User: The target is ribosome-binding factor A from Fervidobacterium nodosum.

Target sequence: MKQEYKLKMLESEIRKVLSEALMEMKDPNIDPMKSLITISRVEVSKDKRYADVYVSVLGDEAKRKDVVNYFEQKKGYFRTYVAKNIRMYTAPELRFKEDKGIEATVRIGQLLDSIKESQKGDDNK

Starting minibinder: SRIAAMLEEILEIIKDATSIRDVLEQANMLIDGLRRFPVSSELKYRTYMKLLRILEEREKRKEDRDQVERYRGEFEYVKNLLRILIEEEKRKMN

Predicted complex (target, then binder):
Amino acid sequence: MKQEYKLKMLESEIRKVLSEALMEMKDPNIDPMKSLITISRVEVSKDKRYADVYVSVLGDEAKRKDVVNYFEQKKGYFRTYVAKNIRMYTAPELRFKEDKGIEATVRIGQLLDSIKESQKGDDNK
Amino acid sequence: SRIAAMLEEILEIIKDATSIRDVLEQANMLIDGLRRFPVSSELKYRTYMKLLRILEEREKRKEDRDQVERYRGEFEYVKNLLRILIEEEKRKMN
């Protein structure tokens, strides 16, 4: 109970701090896209050695992978920013990942609806 | 068949999910759908079997290890539910 609450607070703090780090970064390679990038979720490992950071890009899924690769290239900057702005014994290693969950869930729902409608015809034979 | 192809697409989406949380949420969506559809027991059986195999493969992946442990209880629940459903459909085919 207290341990779970503390972990969720840490994850929320890391998400906020990483979002701030992105906005403060001055880099022409990412500056035009900053308003389209969301750090949607952070999951810290039980031993706190790693933090999985999920990144979504509004409207352009093709660029999401490129953005994640950019964050991986700059992970030292982000980890240093976390270490300076969150009081903790050791900053976790950051692992940036695509957030594809919403798109995937919508697609699965569409496919399930299509299967349901097909039950009224010959497709299930 | 068209239904079989759509089920295979769902299975591929689940297999390729970037998080274990998403694997489990999407697996539950498929299970809930299949339990309600009057599709053949053979198709349900094969789909549940493939889904269980996907969960077992994701459980063994090095890069998923931390996430699997984070969600261990739900992971085992879904695997056990699939085993029950697989046996249920197998009996209907006999």
């Amino acid at each position: 109970m207290k341990q779970e609450y503390k972990l969720k607070m840490l994850e929320s703090e890391i998400r906020k701090v990483l979002s701030e780090a992105l906005m403060e970064m001055k880099d022409p390679n990412i500056d035009p896209m900053k308003s389209l990038i969301t750090i949607s979720r952070v999951e810290v490992s039980k031993d706190k050695r790693y933090a999985d950071v999920y990144v979504s890009v509004l409207g352009d899924e093709a660029k999401r992978k490129d953005v994640v690769n950019y964050f991986e290239q700059k992970k030292g900057y982000f980890r240093t920013y976390v270490a300076k702005n969150i009081r903790m014994y050791t900053a976790p290693e950051l692992r940036f990942k695509e957030d594809k969950g919403i798109e995937a869930t919508v697609r699965i729902g569409q496919l399930l609806d299509s299967i349901k409608e097909s039950q009224k015809g010959d497709d299930n034979k | 068949s068209r239904i079989a192809a759509m089920l295979e697409e769902i299975l591929e989406i689940i297999k390729d999910a970037t998080s274990i949380r998403d694997v489990l949420e999407q697996a539950n969506m498929l299970i809930d759908g299949l339990r309600r559809f009057p599709v053949s027991s053979e198709l349900k059986y094969r789909t549940y079997m493939k889904l269980l195999r996907i969960l077992e493969e994701r459980e063994k992946r090095k890069e998923d290890r931390d996430q699997v442990e984070r969600y261990r209880g739900e992971f085992e629940y879904v695997k056990n539910l699939l085993r029950i459903l697989i046996e249920e459909e197998k009996r209907k085919m006999n």

Advisor: All structures, gains, losses and neutral effects described here are computed, not measured.

User: What does the binder mutation Arg61Asn do?

Advisor: Arg61 sits in a loop with no lasting target contact, and the mutation is predicted to be neutral. Asparagine is just as uninvolved, although the backbone of binder Pro38 gains a hydrogen bond to target Gln119. The starting design stays.

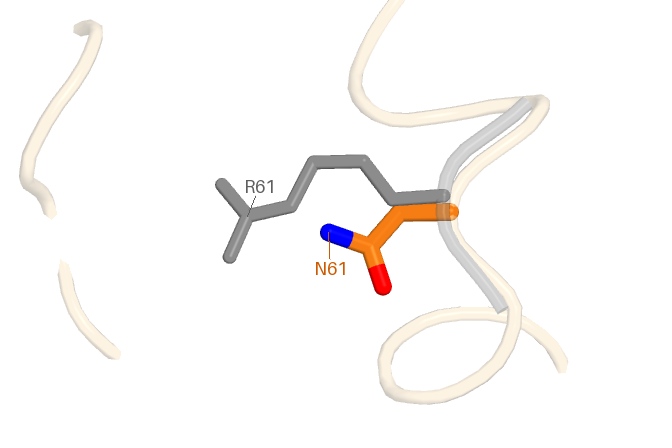
Arg61Asn, with the old side chain gray and the new one orange; target residues, blue in other close-ups, are too distant to appear. Dashes in these pictures mark polar contacts in a single prediction; the description keeps to bonds found in a majority of the models.

User: In the binder's helix 2, Gln26 rests against target Ile108. What about Gln26Phe?

Advisor: The modelled interface holds level, so the mutation is not kept. The ring covers target Ala104, Thr105 and Ile108, but the wider contact brings no evident advantage.

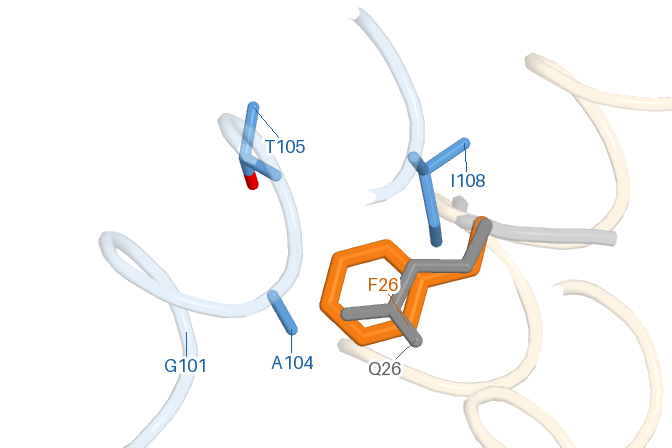
Gln26Phe beside target Ala104, Thr105 and Ile108.

User: And Ile3Thr, where helix 1 meets target Ile115?

Advisor: It is expected to neither help nor hurt, and is set aside. Threonine still reaches Ile115, which suggests that a smaller side chain suffices.

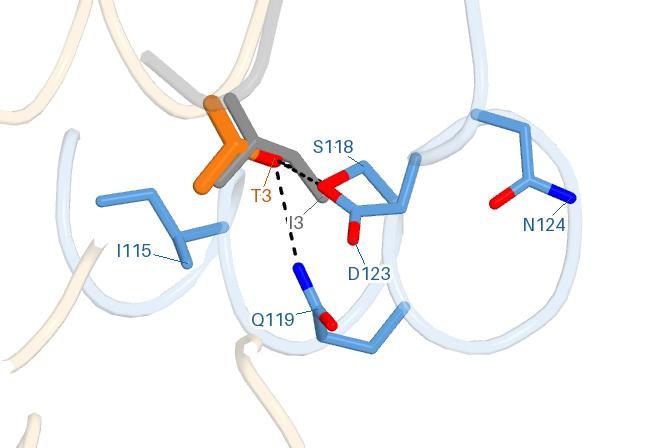
Ile3Thr near target Ile115, Ser118 and Gln119.

User: How do Met6Arg, Gln26Arg and Met29Gln fare together?

Advisor: Met6 in helix 1 touches target Leu111, Ser114 and Ile115. In helix 2, Gln26 meets target Ile108, and Met29 meets Thr105, Ile108 and Leu112. The combination is predicted to be deleterious and is dropped.

Arg6 adds a hydrogen bond to target Ser114, Arg26 also reaches Ala104, and Gln29 bonds to the Thr105 backbone but loses Leu112. So much polarity probably suits this largely hydrophobic target helix poorly.

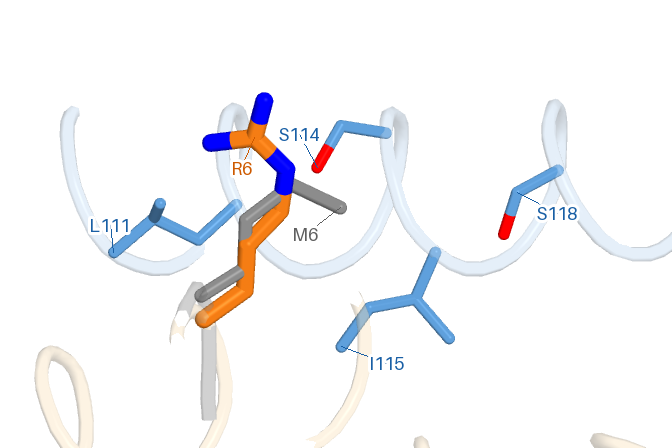
Met6Arg beside target Leu111, Ser114 and Ile115.

User: What about Arg2Lys, Asp22Ser and Val39Met?

Advisor: Arg2 in helix 1 grazes target Asp123, Asp22 in helix 2 lies near the like-charged target Asp99, and loop residue Val39 brushes target Gln119. The modelled interface deteriorates, so none is kept.

Lys2 has no stable partner, Ser22 skims target Gly101, and Met39 skims Ile115 and Gln119. These faint contacts do not explain the decline.

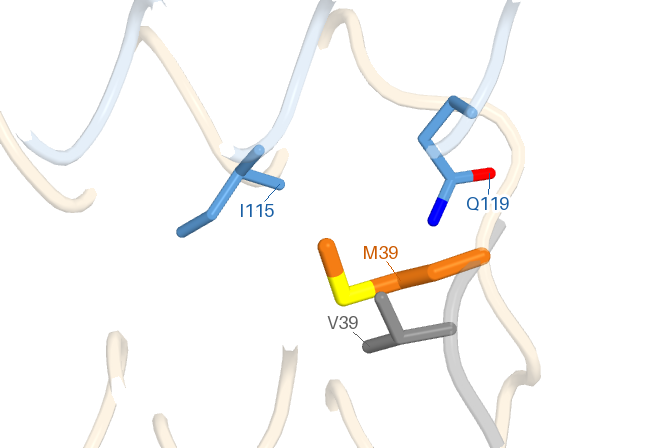
Val39Met near target Ile115 and Gln119.

User: And Met6Ala, Asp22Glu and Gly33Ala?

Advisor: Met6 covers target Leu111, Ser114 and Ile115, Asp22 neighbours Asp99, and Gly33 in helix 2 just reaches Leu112. This set is expected to hurt and is discarded.

Ala33 settles against target Leu112, and Glu22 bonds to the Gly101 backbone while remaining near Asp99. Ala6 retains only Ile115, so lost packing may outweigh the gains.

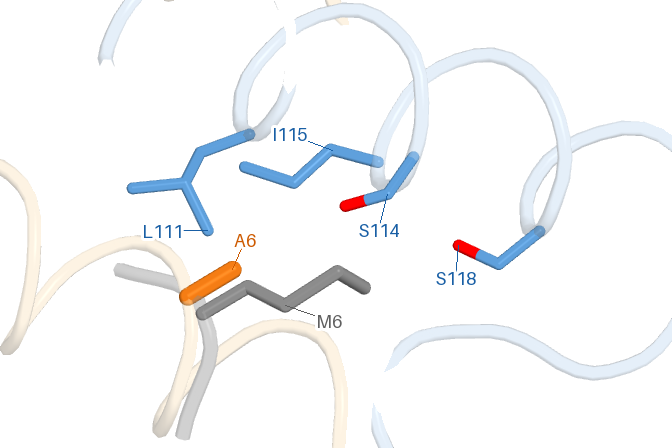
Met6Ala beside target Leu111, Ser114 and Ile115.

User: What happens with Ile13Lys, Leu30Phe and Glu69Trp?

Advisor: Ile13 in helix 1 lies against target Ala104, Arg107 and Ile108. Leu30 in helix 2 grazes target Leu112, and Glu69 in helix 4 has no regular partner. The variant is predicted to be strongly deleterious and is dropped.

It cannot be placed reliably on the target, so its contacts are unknown. Lysine in a nonpolar patch beside the positive Arg107 is a plausible cause, but either new aromatic residue could contribute.

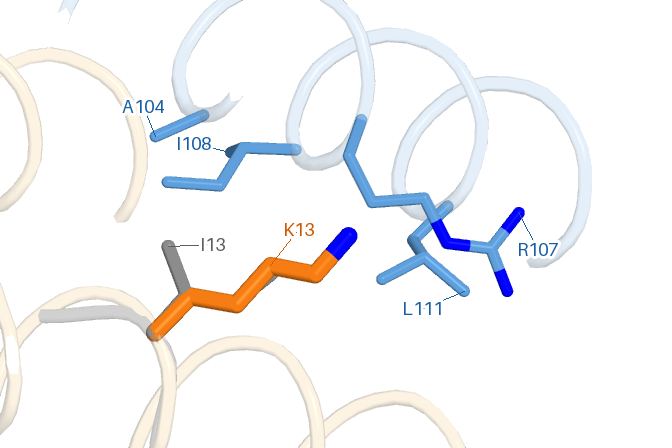
Ile13Lys, overlaid on the earlier design's pose, with target Ala104, Arg107, Ile108 and Leu111.

User: How about Ser1Thr, Gly33Tyr and Arg70Val?

Advisor: The terminal Ser1 brushes target Asp123, and Gly33 brushes Leu112. Arg70 in helix 4 forms a salt bridge with target Glu11, touches Glu43 and hydrogen-bonds to the Val44 backbone. The modelled interface deteriorates, leaving the starting design in place.

Thr1 makes no lasting contact. Tyr33 bonds to target Gln119 and meets Leu112 and Ile115, but binder Phe37 loses those two. Val70 only grazes target Val44. Losing arginine's polar network probably matters, though it is not tested alone.

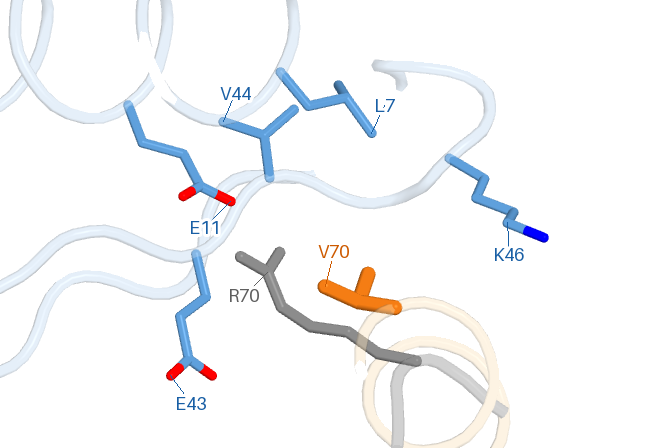
Arg70Val near target Glu11, Glu43 and Val44.

User: Gln67 in helix 4 hydrogen-bonds to target Tyr54. What does Gln67Met do?

Advisor: The modelled interface improves greatly, and this variant becomes the best design so far. Methionine lies across target Glu43, Val44, Ser45 and Asp52. Binder Asp22 and Arg70 gain salt bridges to target Arg41 and Glu4, respectively, while binder Thr18 and Tyr71 lose hydrogen bonds.

A flexible, nonpolar side chain seems to fit these strands better, since even charged residues offer carbon atoms to pack against.

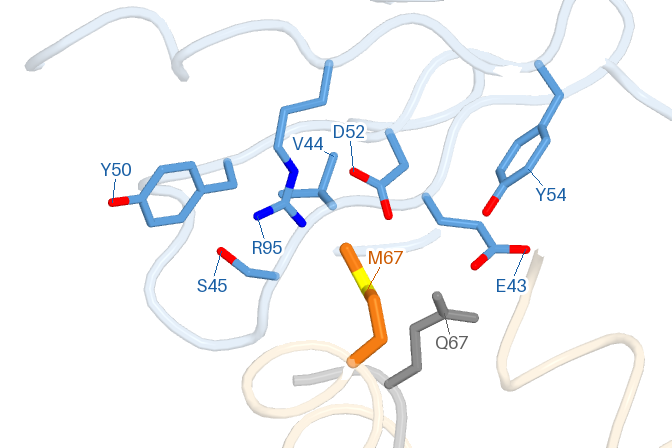
Gln67Met among target Glu43, Val44, Ser45, Asp52 and Tyr54.

User: Binder loop residue Pro38 leans on target Gln119. What about Pro38Glu?

Advisor: The predicted effect is neutral, so proline stays. Glu38 bonds to Gln119 through its backbone, suggesting that the new side chain adds little.

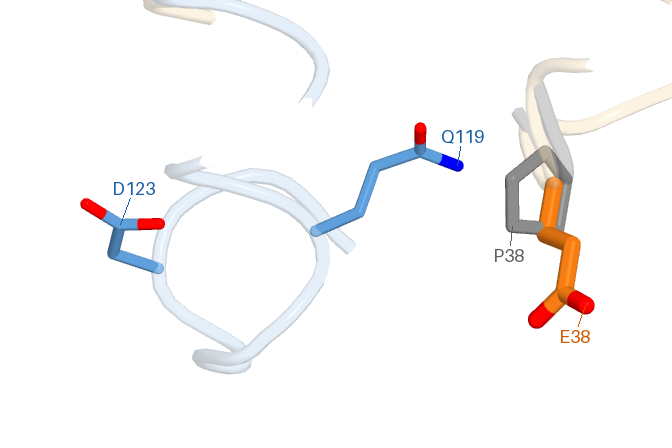
Pro38Glu near target Gln119 and Asp123.

User: And the loop mutations Thr18Ser, Ser19Asn and Phe37Leu?

Advisor: Thr18 skims target Tyr54, Lys97, Glu98 and Lys100. Ser19 hydrogen-bonds to target Arg41 and touches Tyr54, while Phe37 covers target Leu112, Ile115 and Lys116. The trio is expected to hurt badly and is not kept.

Ser18 behaves much as before, but Asn19 loses Arg41, Leu37 loses Leu112, and binder Met67 slips off target Asp52. Weakening the grip on both strands and helix may explain the large drop.

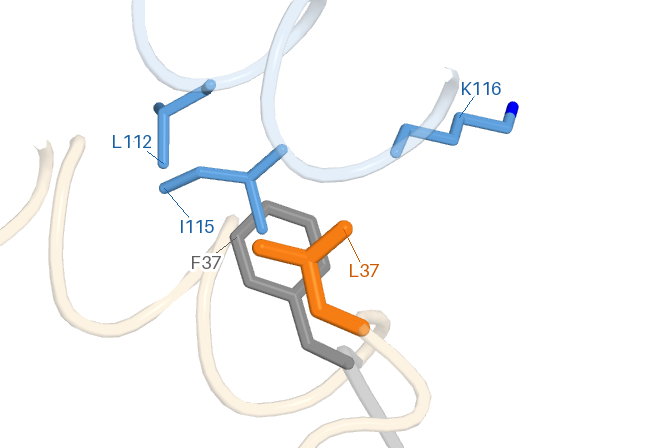
Phe37Leu beside target Leu112, Ile115 and Lys116.

User: What does Met6Gln do, given methionine's contacts with target Leu111, Ser114 and Ile115?

Advisor: It is predicted to be neutral, and methionine remains. Glutamine still touches Leu111 and Ile115 and hydrogen-bonds to Ser114, so reach may matter more here than strict hydrophobicity.

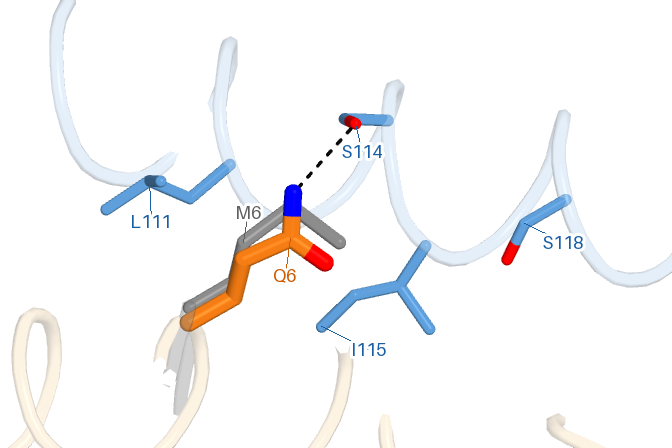
Met6Gln beside target Leu111, Ser114 and Ile115.

User: How do Glu25Asp, Gln26Phe and Asp66Pro fare?

Advisor: Glu25 in helix 2 has no persistent target contact, and Gln26 touches target Ile108. Asp66 in helix 4 meets target Ser45 and forms a salt bridge with Arg95. Together they are predicted to be beneficial, and all three join the best design so far.

Asp25 stays uninvolved, Phe26 covers target Ala104, Thr105 and Ile108, and Pro66 rests on target Tyr50. The backbone of binder Glu63 now bonds to Arg95, and binder Tyr71 regains its bond to target Glu43. Since Gln26Phe alone is neutral in the starting design, the changes around helix 4 may be responsible, but no variant isolates them.

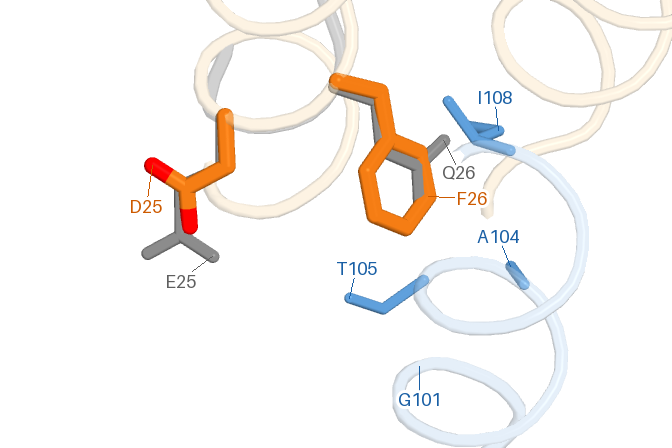
Gln26Phe and Glu25Asp with target Ala104, Thr105 and Ile108.

User: What about Ser1His, Ile10Val and Phe26Leu?

Advisor: Ser1 now lacks a stable partner. Ile10 in helix 1 touches target Ile108, Leu111 and Leu112, and Phe26 spans Ala104, Thr105 and Ile108. The modelled interface is about as good as before, so none is adopted.

His1 stays free, and Leu26 keeps the ring's partners. Val10 loses target Leu112, perhaps offset by binder Ile14 reaching target Ile108 and binder Thr18 reaching target Lys97.

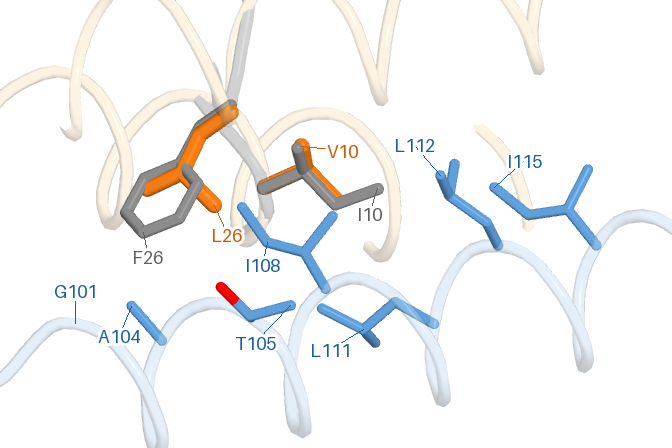
Phe26Leu and Ile10Val with target Ala104, Thr105, Ile108, Leu111 and Leu112.

User: And the binder mutations Leu7Phe, Asp22Tyr and Met67Lys?

Advisor: Leu7 in helix 1 touches target Ile115, Asp22 pairs with Arg41, and Met67 spans Glu43, Val44, Ser45 and Asp52. The modelled interface deteriorates sharply, and the variant is dropped.

Phe7 keeps Ile115. Tyr22 trades the salt bridge for packing against target Arg41 and Gly101 and a hydrogen bond to Asp99. Lys67 forms salt bridges with target Glu43 and Asp52 but packs less widely, and binder Glu63, Pro66 and Tyr71 lose contacts. Charge pairing may not make up for a poorly seated helix 4, though all three mutations could contribute.

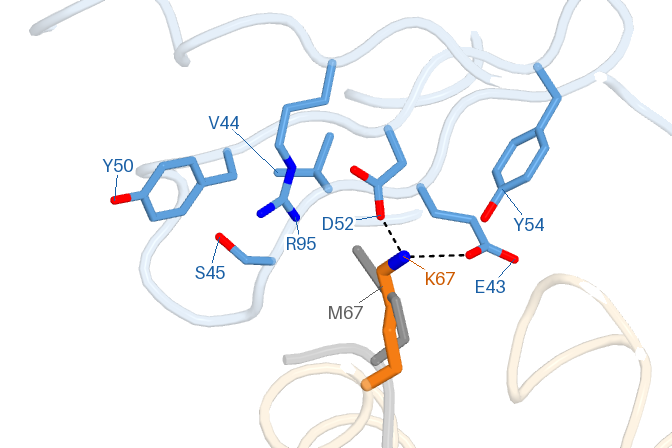
Met67Lys among target Glu43, Val44, Ser45 and Asp52.

User: What happens with Glu9Gly, Asp22Pro and Met29Leu?

Advisor: Glu9 in helix 1 pairs with target Arg107 and touches Leu111, Asp22 pairs with Arg41, and Met29 meets Thr105 and Ile108. These mutations are expected to hurt greatly and are left out.

Only glancing contacts remain: Gly9 with target Leu111, Pro22 with Tyr54, and Leu29 with Ile108 and Leu112. Binder Ser19 also loses its bond to Arg41. The missing salt bridges probably count, and glycine and proline may destabilize their helices.

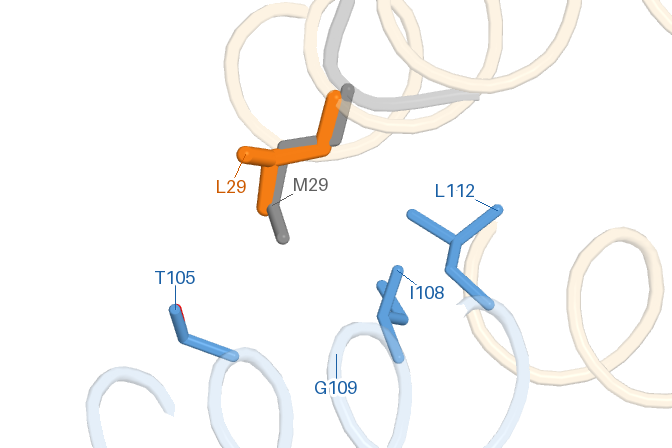
Met29Leu near target Thr105, Ile108 and Leu112.

User: Which design is best overall?

Advisor: The one carrying Glu25Asp, Gln26Phe, Asp66Pro and Gln67Met. Its interface is confidently modelled and is predicted to be far better than the starting one.

Its sequence: SRIAAMLEEILEIIKDATSIRDVLDFANMLIDGLRRFPVSSELKYRTYMKLLRILEEREKRKEDRPMVERYRGEFEYVKNLLRILIEEEKRKMN

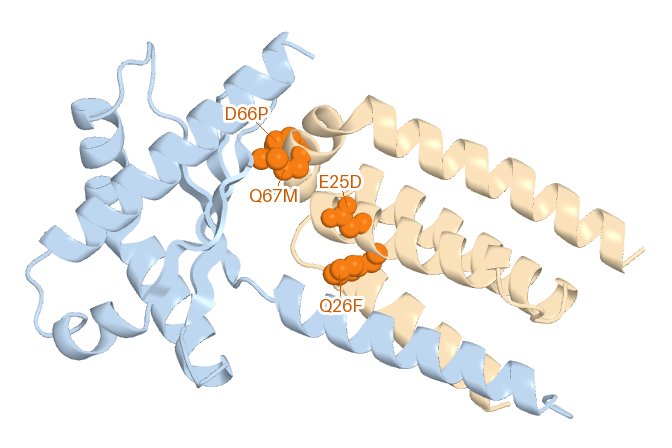
The final complex, with the target pale blue, the binder pale orange and the mutated side chains as orange spheres.

User: What does this target want from a binder?

Advisor: On the target's strands, the predictions favor a flexible, nonpolar side chain at binder position 67, where methionine gives the only gain traced to a single mutation. Proline at 66, against target Tyr50, is supported only in combination.

Along the target helix from Ala104 to Ile115, they favor hydrophobic cover from binder positions 7, 10, 13, 29 and 37. Position 3 tolerates threonine, 6 accepts glutamine, and 26 takes glutamine, phenylalanine or leucine.

They also favor keeping the binder's polar links: Glu9 to target Arg107, Ser19 and Asp22 to target Arg41, and Arg70 to target Glu4 and Glu11. They argue against crowding the hydrophobic patch with charges, shortening side chains at 6 and 37, placing lysine at 67, or swapping the salt-bridging residues at 9 and 22 for glycine or proline. These warnings come from combined mutations, so each remains an inference.